Engineer: Which surface does this nanobody cover on its target, a bacterial carrier domain-containing protein?

Target: MKHEQLVREFFARNAASSLPEGQDGLDVYYLDAGLIDSFGIVTMISDFESALGITFTAEDMQSYEFQTVGGLIGILDRLAASSAA

Starting nanobody: QVQLVESGGGLVQAGGSLRLSCAASGRTDILYAMGWFRQAPGKEREFVAAIRLKSGSTYYADSVKGRFTISRDNAKNTVYLQMNSLKPEDTAVYYCAAQIMLGDPRSESWYIYWGQGTQVTVSS

Predicted complex (target, then binder):
């Protein structure tokens, strides 16, 4: 997971509470658990797209993966790899 | 970035009808669902209706079932709320809202973008 630290740092700066370490943190449903709110989601998308030069697709955002910390990292890894061609 | 603009609100007598419109602009390709919420003075904002933009599946609060119909025009990126048999208790500010993530269409917390609202007043 190339972007785990980037994602954990985002939640460290922006979230209402800290993520658990290890796999327990990766399984968190960050919006449903209240870690960030809907405004935080808009910020999250903008920050990662800008920082990585990527664009989330509708398919990415509407996936089950987009709802968890670990799934989000996986999407970022895939999108960053695709744009680095 | 998505912007939502409501229109069609106004004053109407009980038993009458209004049609609300919500036009989406900007990055509309990412929208999963759109819906309507309302807030009367001194009350919490409540769910009214929602539609999933791909499937066309619709959802209604019990208080409006059979009277209100939500629909979409994908070509115009616009969602409509047809409100029939209006009652004084339907008086509220009506907000358009949109989801981008796969979530509960009835839950306000899943709606990322919000319009500024349009007033609906139903006189007796």
């Amino acid at each position: 997971m190339k972007h785990e630290q980037l994602v954990r740092e985002f939640f460290a700066r922006n979230a209402a509470s800290s993520l658990p370490e290890g796999q327990d943190g990766l399984d968190v449903y960050y919006l449903d658990a209240g870690l960030i709110d809907s405004f935080g989601i808009v910020t999250m998308i903008s920050d990662f797209e800008s920082a990585l030069g990527i664009t989330f697709t509708a398919e990415d955002m509407q996936s089950y993966e987009f709802q968890t910390v670990g799934g989000l990292i996986g999407i970022l890894d895939r999108l960053a790899a695709s744009s680095a061609a | 970035q998505v912007q939502l603009v409501e229109s069609g609100g106004g004053l109407v007598q009980a038993g009458g009808s209004l049609r609300l419109s919500c036009a989406a602009s900007g990055r509309t390709d990412i929208l999963y669902a759109m819906g309507w919420f309302r807030q009367a003075p001194g009350k919490e904002r409540e769910f009214v209706a929602a539609i999933r933009l791909k499937s066309g599946s619709t959802y209604y609060a019990d208080s409006v079932k059979g009277r209100f119909t939500i629909s979409r025009d994908n070509a115009k990126n616009t969602v409509y709320l047809q409100m029939n048999s209006l009652k004084p208790e339907d008086t509220a500010v009506y907000y358009c809202a949109a989801q981008i993530m796969l979530g509960d269409p009835r839950s306000e917390s899943w709606y990322i973008y919000w319009g500024q609202g349009t007033q609906v007043t139903v006189s007796s």

Analyst: A largely helical face, where hydrophobic residues such as Leu31, Ile41 and Met61 lie among polar ones such as Asp32, Glu49 and Gln62. Numbering is sequential along each chain, with no antibody scheme. Every structure and binding effect here is a prediction, plausible but unmeasured.

Engineer: The starting nanobody is our template. What about mutating its CDR1 aspartate 29 to isoleucine and tyrosine 32 to glutamate? Asp29 grazes target Ala58, and Tyr32 rests against target Gln62.

Analyst: A large predicted loss, with no reliable binding pose. Either mutation could be responsible.

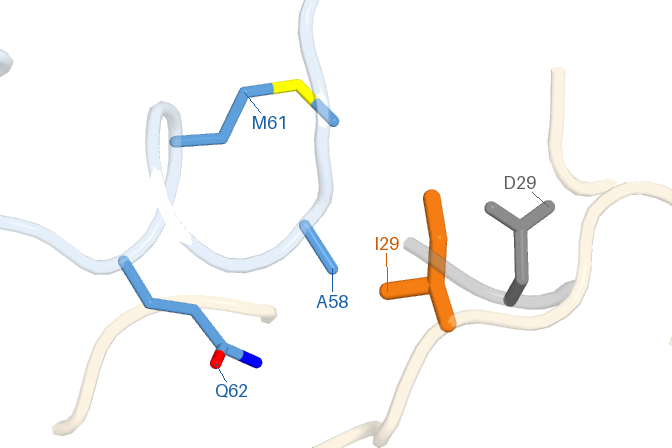
Aspartate 29 to isoleucine near Ala58, Met61 and Gln62, with the old side chain gray, the new orange and target residues blue. Dashes in these pictures mark polar contacts in a single prediction; a bond that most other predictions lack is treated as absent in the text.

Engineer: And isoleucine 30 to tyrosine? This CDR1 residue lies against target Met61, and its backbone hydrogen-bonds to target Gln62.

Analyst: That gives a predicted loss. Tyrosine keeps both contacts, adds packing against target Thr57 and Ala58, and hydrogen-bonds to the target's Phe56 backbone. The contacts don't explain the decline.

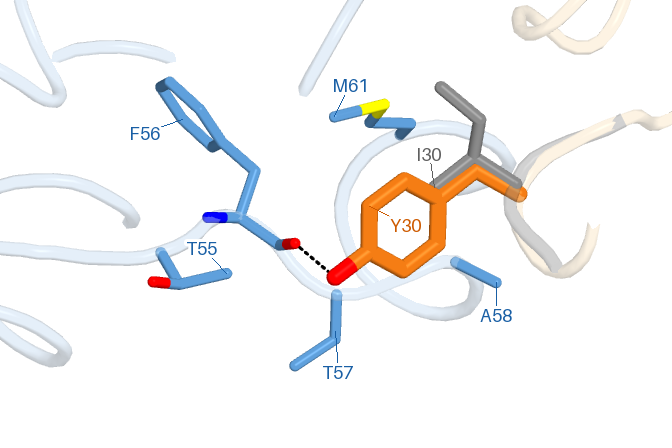
Isoleucine 30 to tyrosine near target Phe56, Ala58 and Met61.

Engineer: CDR1's Arg27 forms a salt bridge with target Glu49 and a hydrogen bond to the target's Phe56 backbone. Suppose we change arginine 27 to methionine?

Analyst: The predicted loss is large, and the pose becomes uncertain. Methionine is long but uncharged, and probably replaces neither interaction.

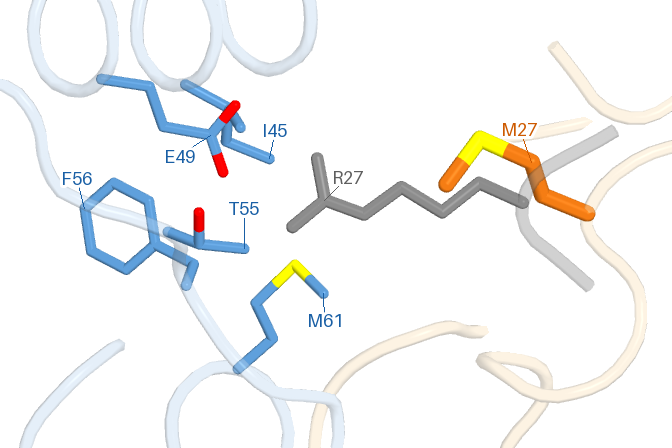
Arginine 27 to methionine near target Glu49 and Phe56.

Engineer: How about arginine 27 to leucine with tyrosine 111 to methionine? Tyr111, in CDR3, only brushes target Ser38.

Analyst: Another large predicted loss without a dependable pose. Losing arginine's polar contacts could suffice, though the other mutation may contribute.

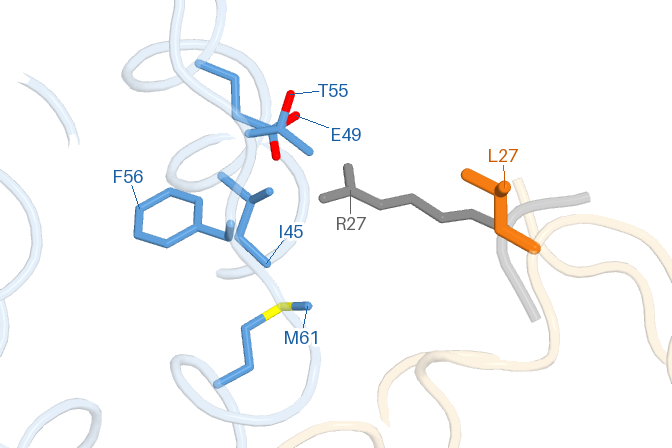
Arginine 27 to leucine near target Glu49 and Phe56.

Engineer: What of isoleucine 100 to threonine, where CDR3 presses against target Met61?

Analyst: This candidate shows a large predicted loss and no convincing pose. Its hydroxyl likely suits the hydrophobic surroundings poorly.

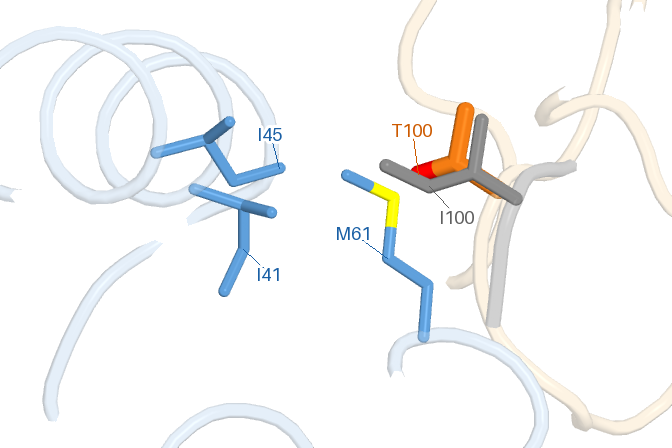
Isoleucine 100 to threonine, overlaid on the template's pose near target Ile41, Ile45 and Met61.

Engineer: And isoleucine 100 to valine, at the same spot?

Analyst: A predicted gain, making this the template. Valine keeps the Met61 contact, and binder Ile112 now also reaches target Val42. Valine and threonine have nearly the same shape, which suggests that a smaller side chain fits provided it stays nonpolar.

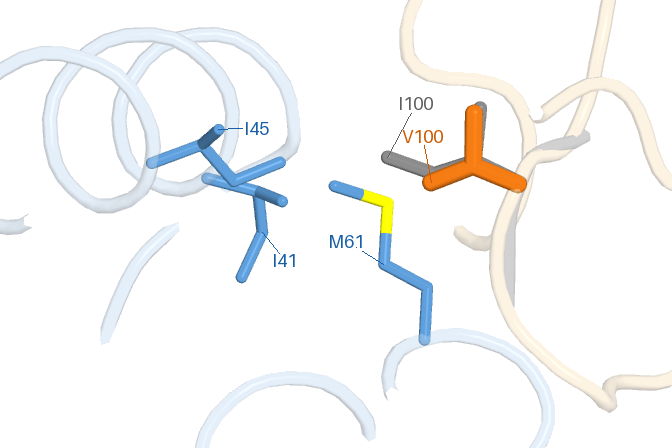
Isoleucine 100 to valine near target Ile41, Ile45 and Met61.

Engineer: What does arginine 27 to phenylalanine do beside target Glu49 and Phe56?

Analyst: It brings a large predicted loss, with no trustworthy pose. The ring offers neither a positive charge nor a hydrogen-bond donor, which probably matters more than bulk.

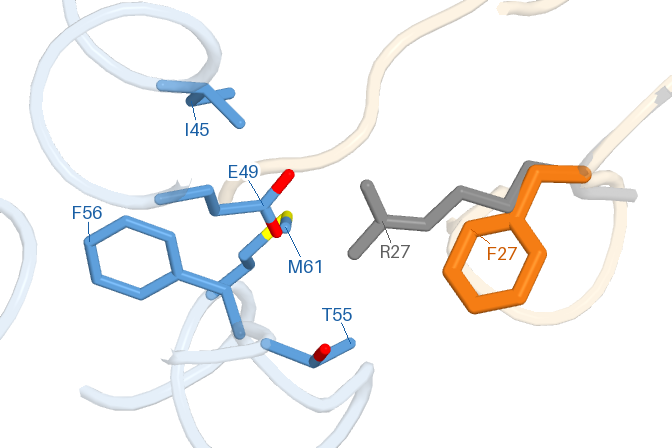
Arginine 27 to phenylalanine near target Glu49 and Phe56.

Engineer: CDR3's Trp110 lies against target Leu31, Asp32 and Gln67. How does tryptophan 110 to tyrosine fare?

Analyst: We get a predicted gain and a new template. Tyrosine still covers Leu31 and hydrogen-bonds to Asp32, apparently suiting this boundary between oily and acidic surface. That seems to outweigh losing its Gln67 contact and binder Leu102's backbone hydrogen bond to that residue.

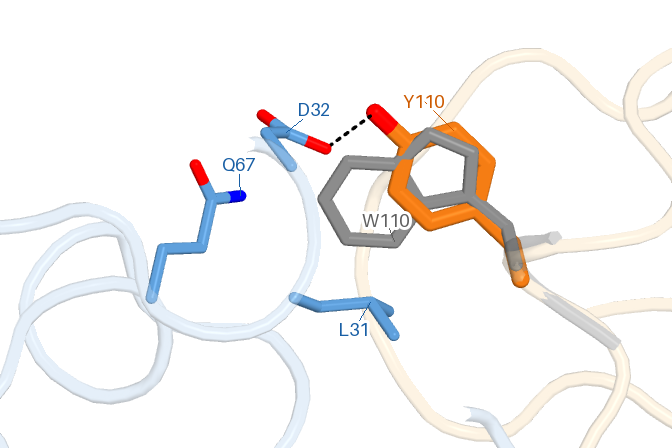
Tryptophan 110 to tyrosine near target Leu31, Asp32 and Gln67.

Engineer: And isoleucine 112 to threonine? This CDR3 residue sits against target Ser38, Ile41 and Val42.

Analyst: The result is a large predicted loss, with no reliable pose. Threonine may give up packing without making a useful polar contact in return.

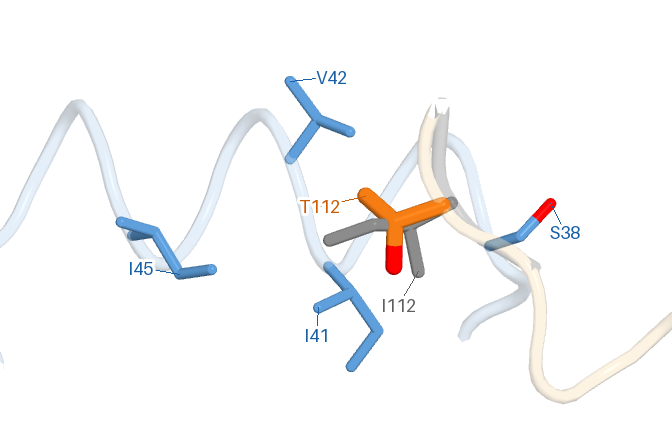
Isoleucine 112 to threonine, overlaid on the template's pose near target Ser38, Ile41 and Val42.

Engineer: What about arginine 52 to glutamate in CDR2, which has no lasting target contact?

Analyst: The prediction is essentially unchanged, so the template stays. Glutamate finds no steady partner either, presumably why the charge reversal matters little.

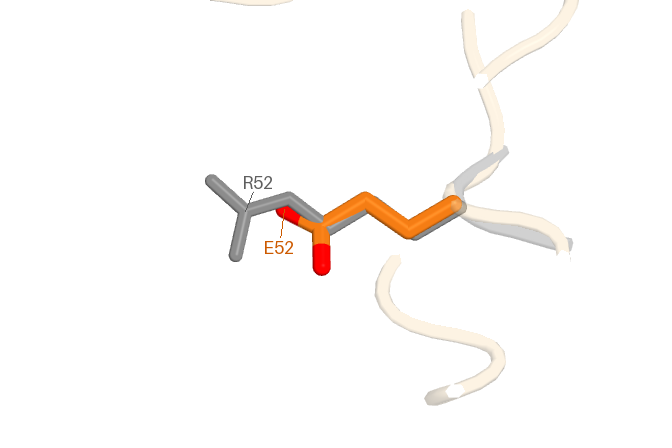
Arginine 52 to glutamate, with no target residue close enough to draw.

Engineer: And serine 109 to lysine? That CDR3 serine skims target Leu31 and Ser38.

Analyst: This yields a predicted gain and becomes the template. Lysine touches both lightly, along with target Asp32, while binder Met101 loses contact with target Gln67. Attraction to the aspartate is a plausible reason, though the contact is faint.

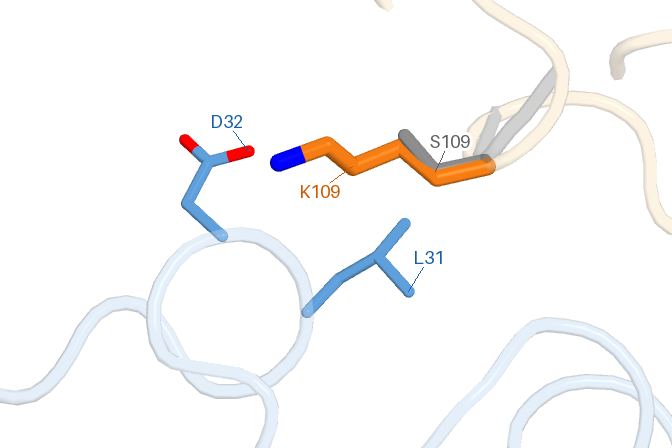
Serine 109 to lysine near target Leu31 and Asp32.

Engineer: CDR3's Leu102 now leans on target Gln62. What happens with leucine 102 to serine?

Analyst: A predicted loss. Serine still touches Gln62 and hydrogen-bonds to its backbone, while its own backbone bonds to target Gln67, which binder Met101 touches again. However, binder Ile30 loses its backbone bond to Gln62. The new bonds may not repay that and leucine's missing bulk.

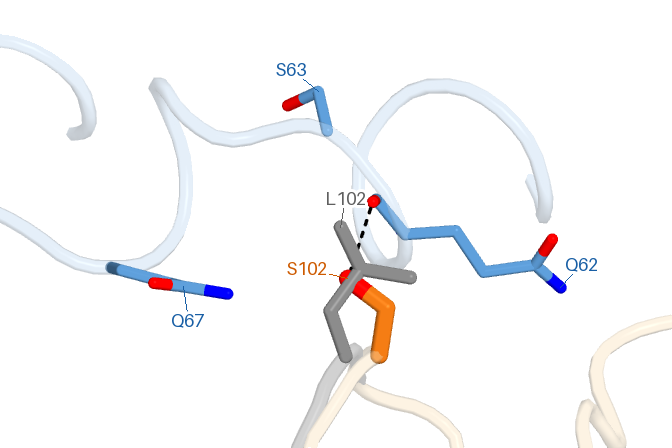
Leucine 102 to serine near target Gln62, Ser63 and Gln67.

Engineer: What about tyrosine 32 to valine, where CDR1 meets target Gln62?

Analyst: Here the predicted loss is large. Valine still touches Gln62, and binder Ile30, Met101 and Leu102 gain contacts, but Ile30's backbone bond to Gln62 disappears. The tyrosine ring may hold the loop in position for that bond.

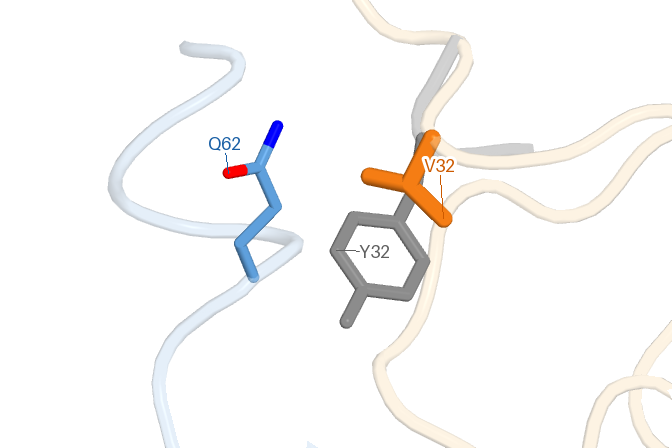
Tyrosine 32 to valine beside target Gln62.

Engineer: And arginine 27 to histidine with tyrosine 32 to methionine, changing the partners of target Glu49, Phe56 and Gln62?

Analyst: Together they cause a large predicted loss. Histidine only grazes target Thr55 and Phe56, with no salt bridge. Methionine keeps the Gln62 contact, while binder Ile30 picks up target Ala58 but loses its backbone bond. Both mutations could contribute.

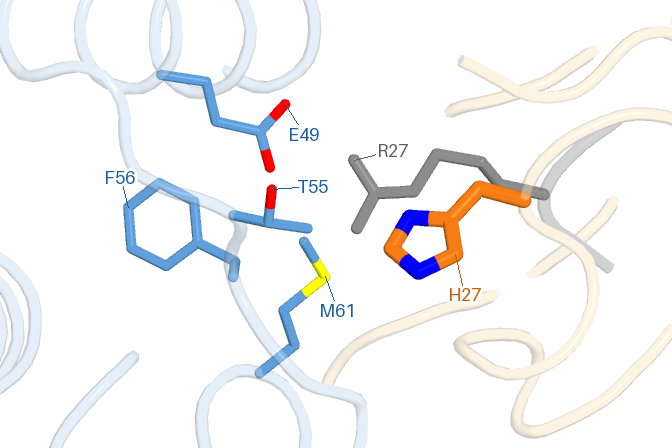
Arginine 27 to histidine near target Glu49, Thr55 and Phe56.

Engineer: How about isoleucine 30 to tyrosine with leucine 31 to phenylalanine? Ile30 contacts target Met61 and Gln62, which its CDR1 neighbor Leu31 just brushes.

Analyst: The pair gives a predicted loss. Tyrosine keeps those contacts and adds target Ala58, phenylalanine remains peripheral, and binder Met101 regains target Gln67. The contacts offer no clear cause, though the result echoes the earlier Tyr30 candidate.

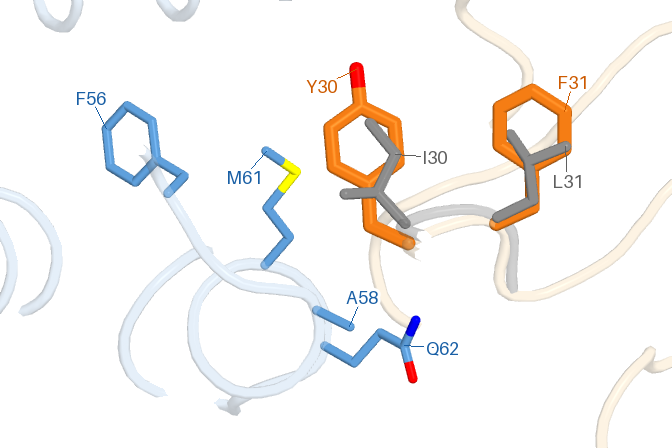
Isoleucine 30 to tyrosine and leucine 31 to phenylalanine near target Ala58, Met61 and Gln62.

Engineer: And serine 55 to aspartate with isoleucine 112 to asparagine? Ser55, in CDR2, has no steady contact, while Ile112 rests on target Ser38, Ile41 and Val42.

Analyst: A predicted gain, and both mutations enter the template. Asp55 still has no steady partner. Asn112 trades packing for a hydrogen bond to the Ser38 backbone, binder Tyr111's backbone also bonds to Ser38, and binder Met101 regains target Gln67. Asparagine's amide may reach a partner that threonine cannot, but neither mutation appears alone, so the credit can't be divided.

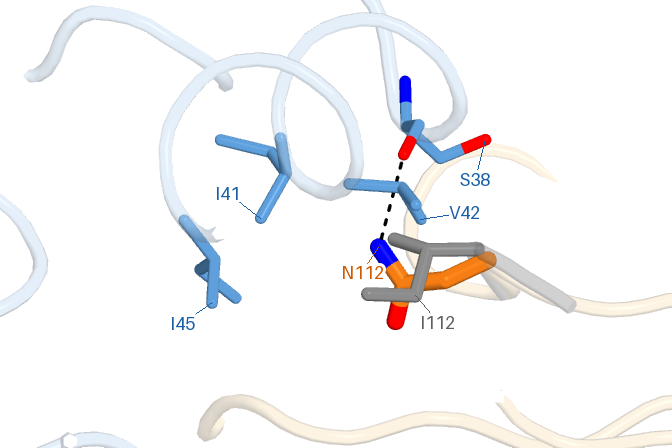
Isoleucine 112 to asparagine near target Ser38, Ile41 and Val42.

Engineer: Which candidate is best overall?

Analyst: That one, carrying Asp55, Val100, Lys109, Tyr110 and Asn112. It shows a large predicted gain over the start, with a confidently modelled interface.

Final nanobody: QVQLVESGGGLVQAGGSLRLSCAASGRTDILYAMGWFRQAPGKEREFVAAIRLKDGSTYYADSVKGRFTISRDNAKNTVYLQMNSLKPEDTAVYYCAAQVMLGDPRSEKYYNYWGQGTQVTVSS

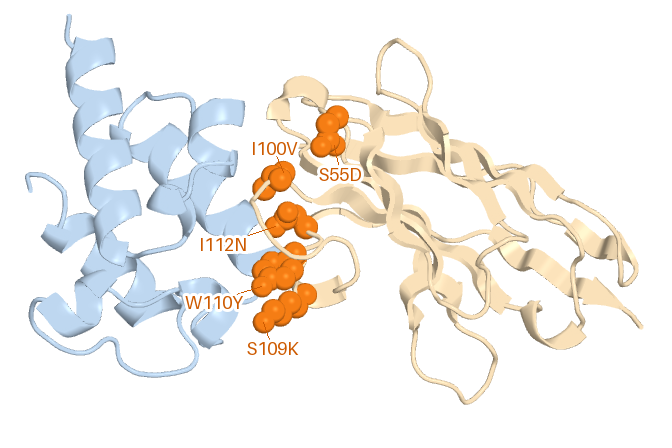
The final complex, with the target pale blue, the binder pale orange and the changed side chains as orange spheres.

Engineer: So what does this target want from a binder?

Analyst: In CDR1, the predictions favor Arg27 for target Glu49 and the Phe56 backbone, Ile30 against target Met61, and Tyr32 against target Gln62.

In CDR3, they favor hydrophobic packing: compact Val100 on target Met61, and Leu102 on target Gln62 and Tyr64. Binder Met101, never varied, covers target Leu31, Ile41, Phe66 and Gln67, while binder Tyr113 and framework Trp114 cover target Val42 and Phe39. Polar partners complete the interface. Binder Lys109 forms a salt bridge with target Asp32 in the final model, Tyr110 hydrogen-bonds to the same aspartate, and Asn112 and the Tyr111 backbone bond to target Ser38.

The predictions argue against replacing the binder's Arg27 or Tyr32, and against tyrosine at 30, serine at 102 or threonine at 100 or 112. Extra contacts alone are no sign of a predicted gain, especially when Ile30's backbone bond to target Gln62 is lost.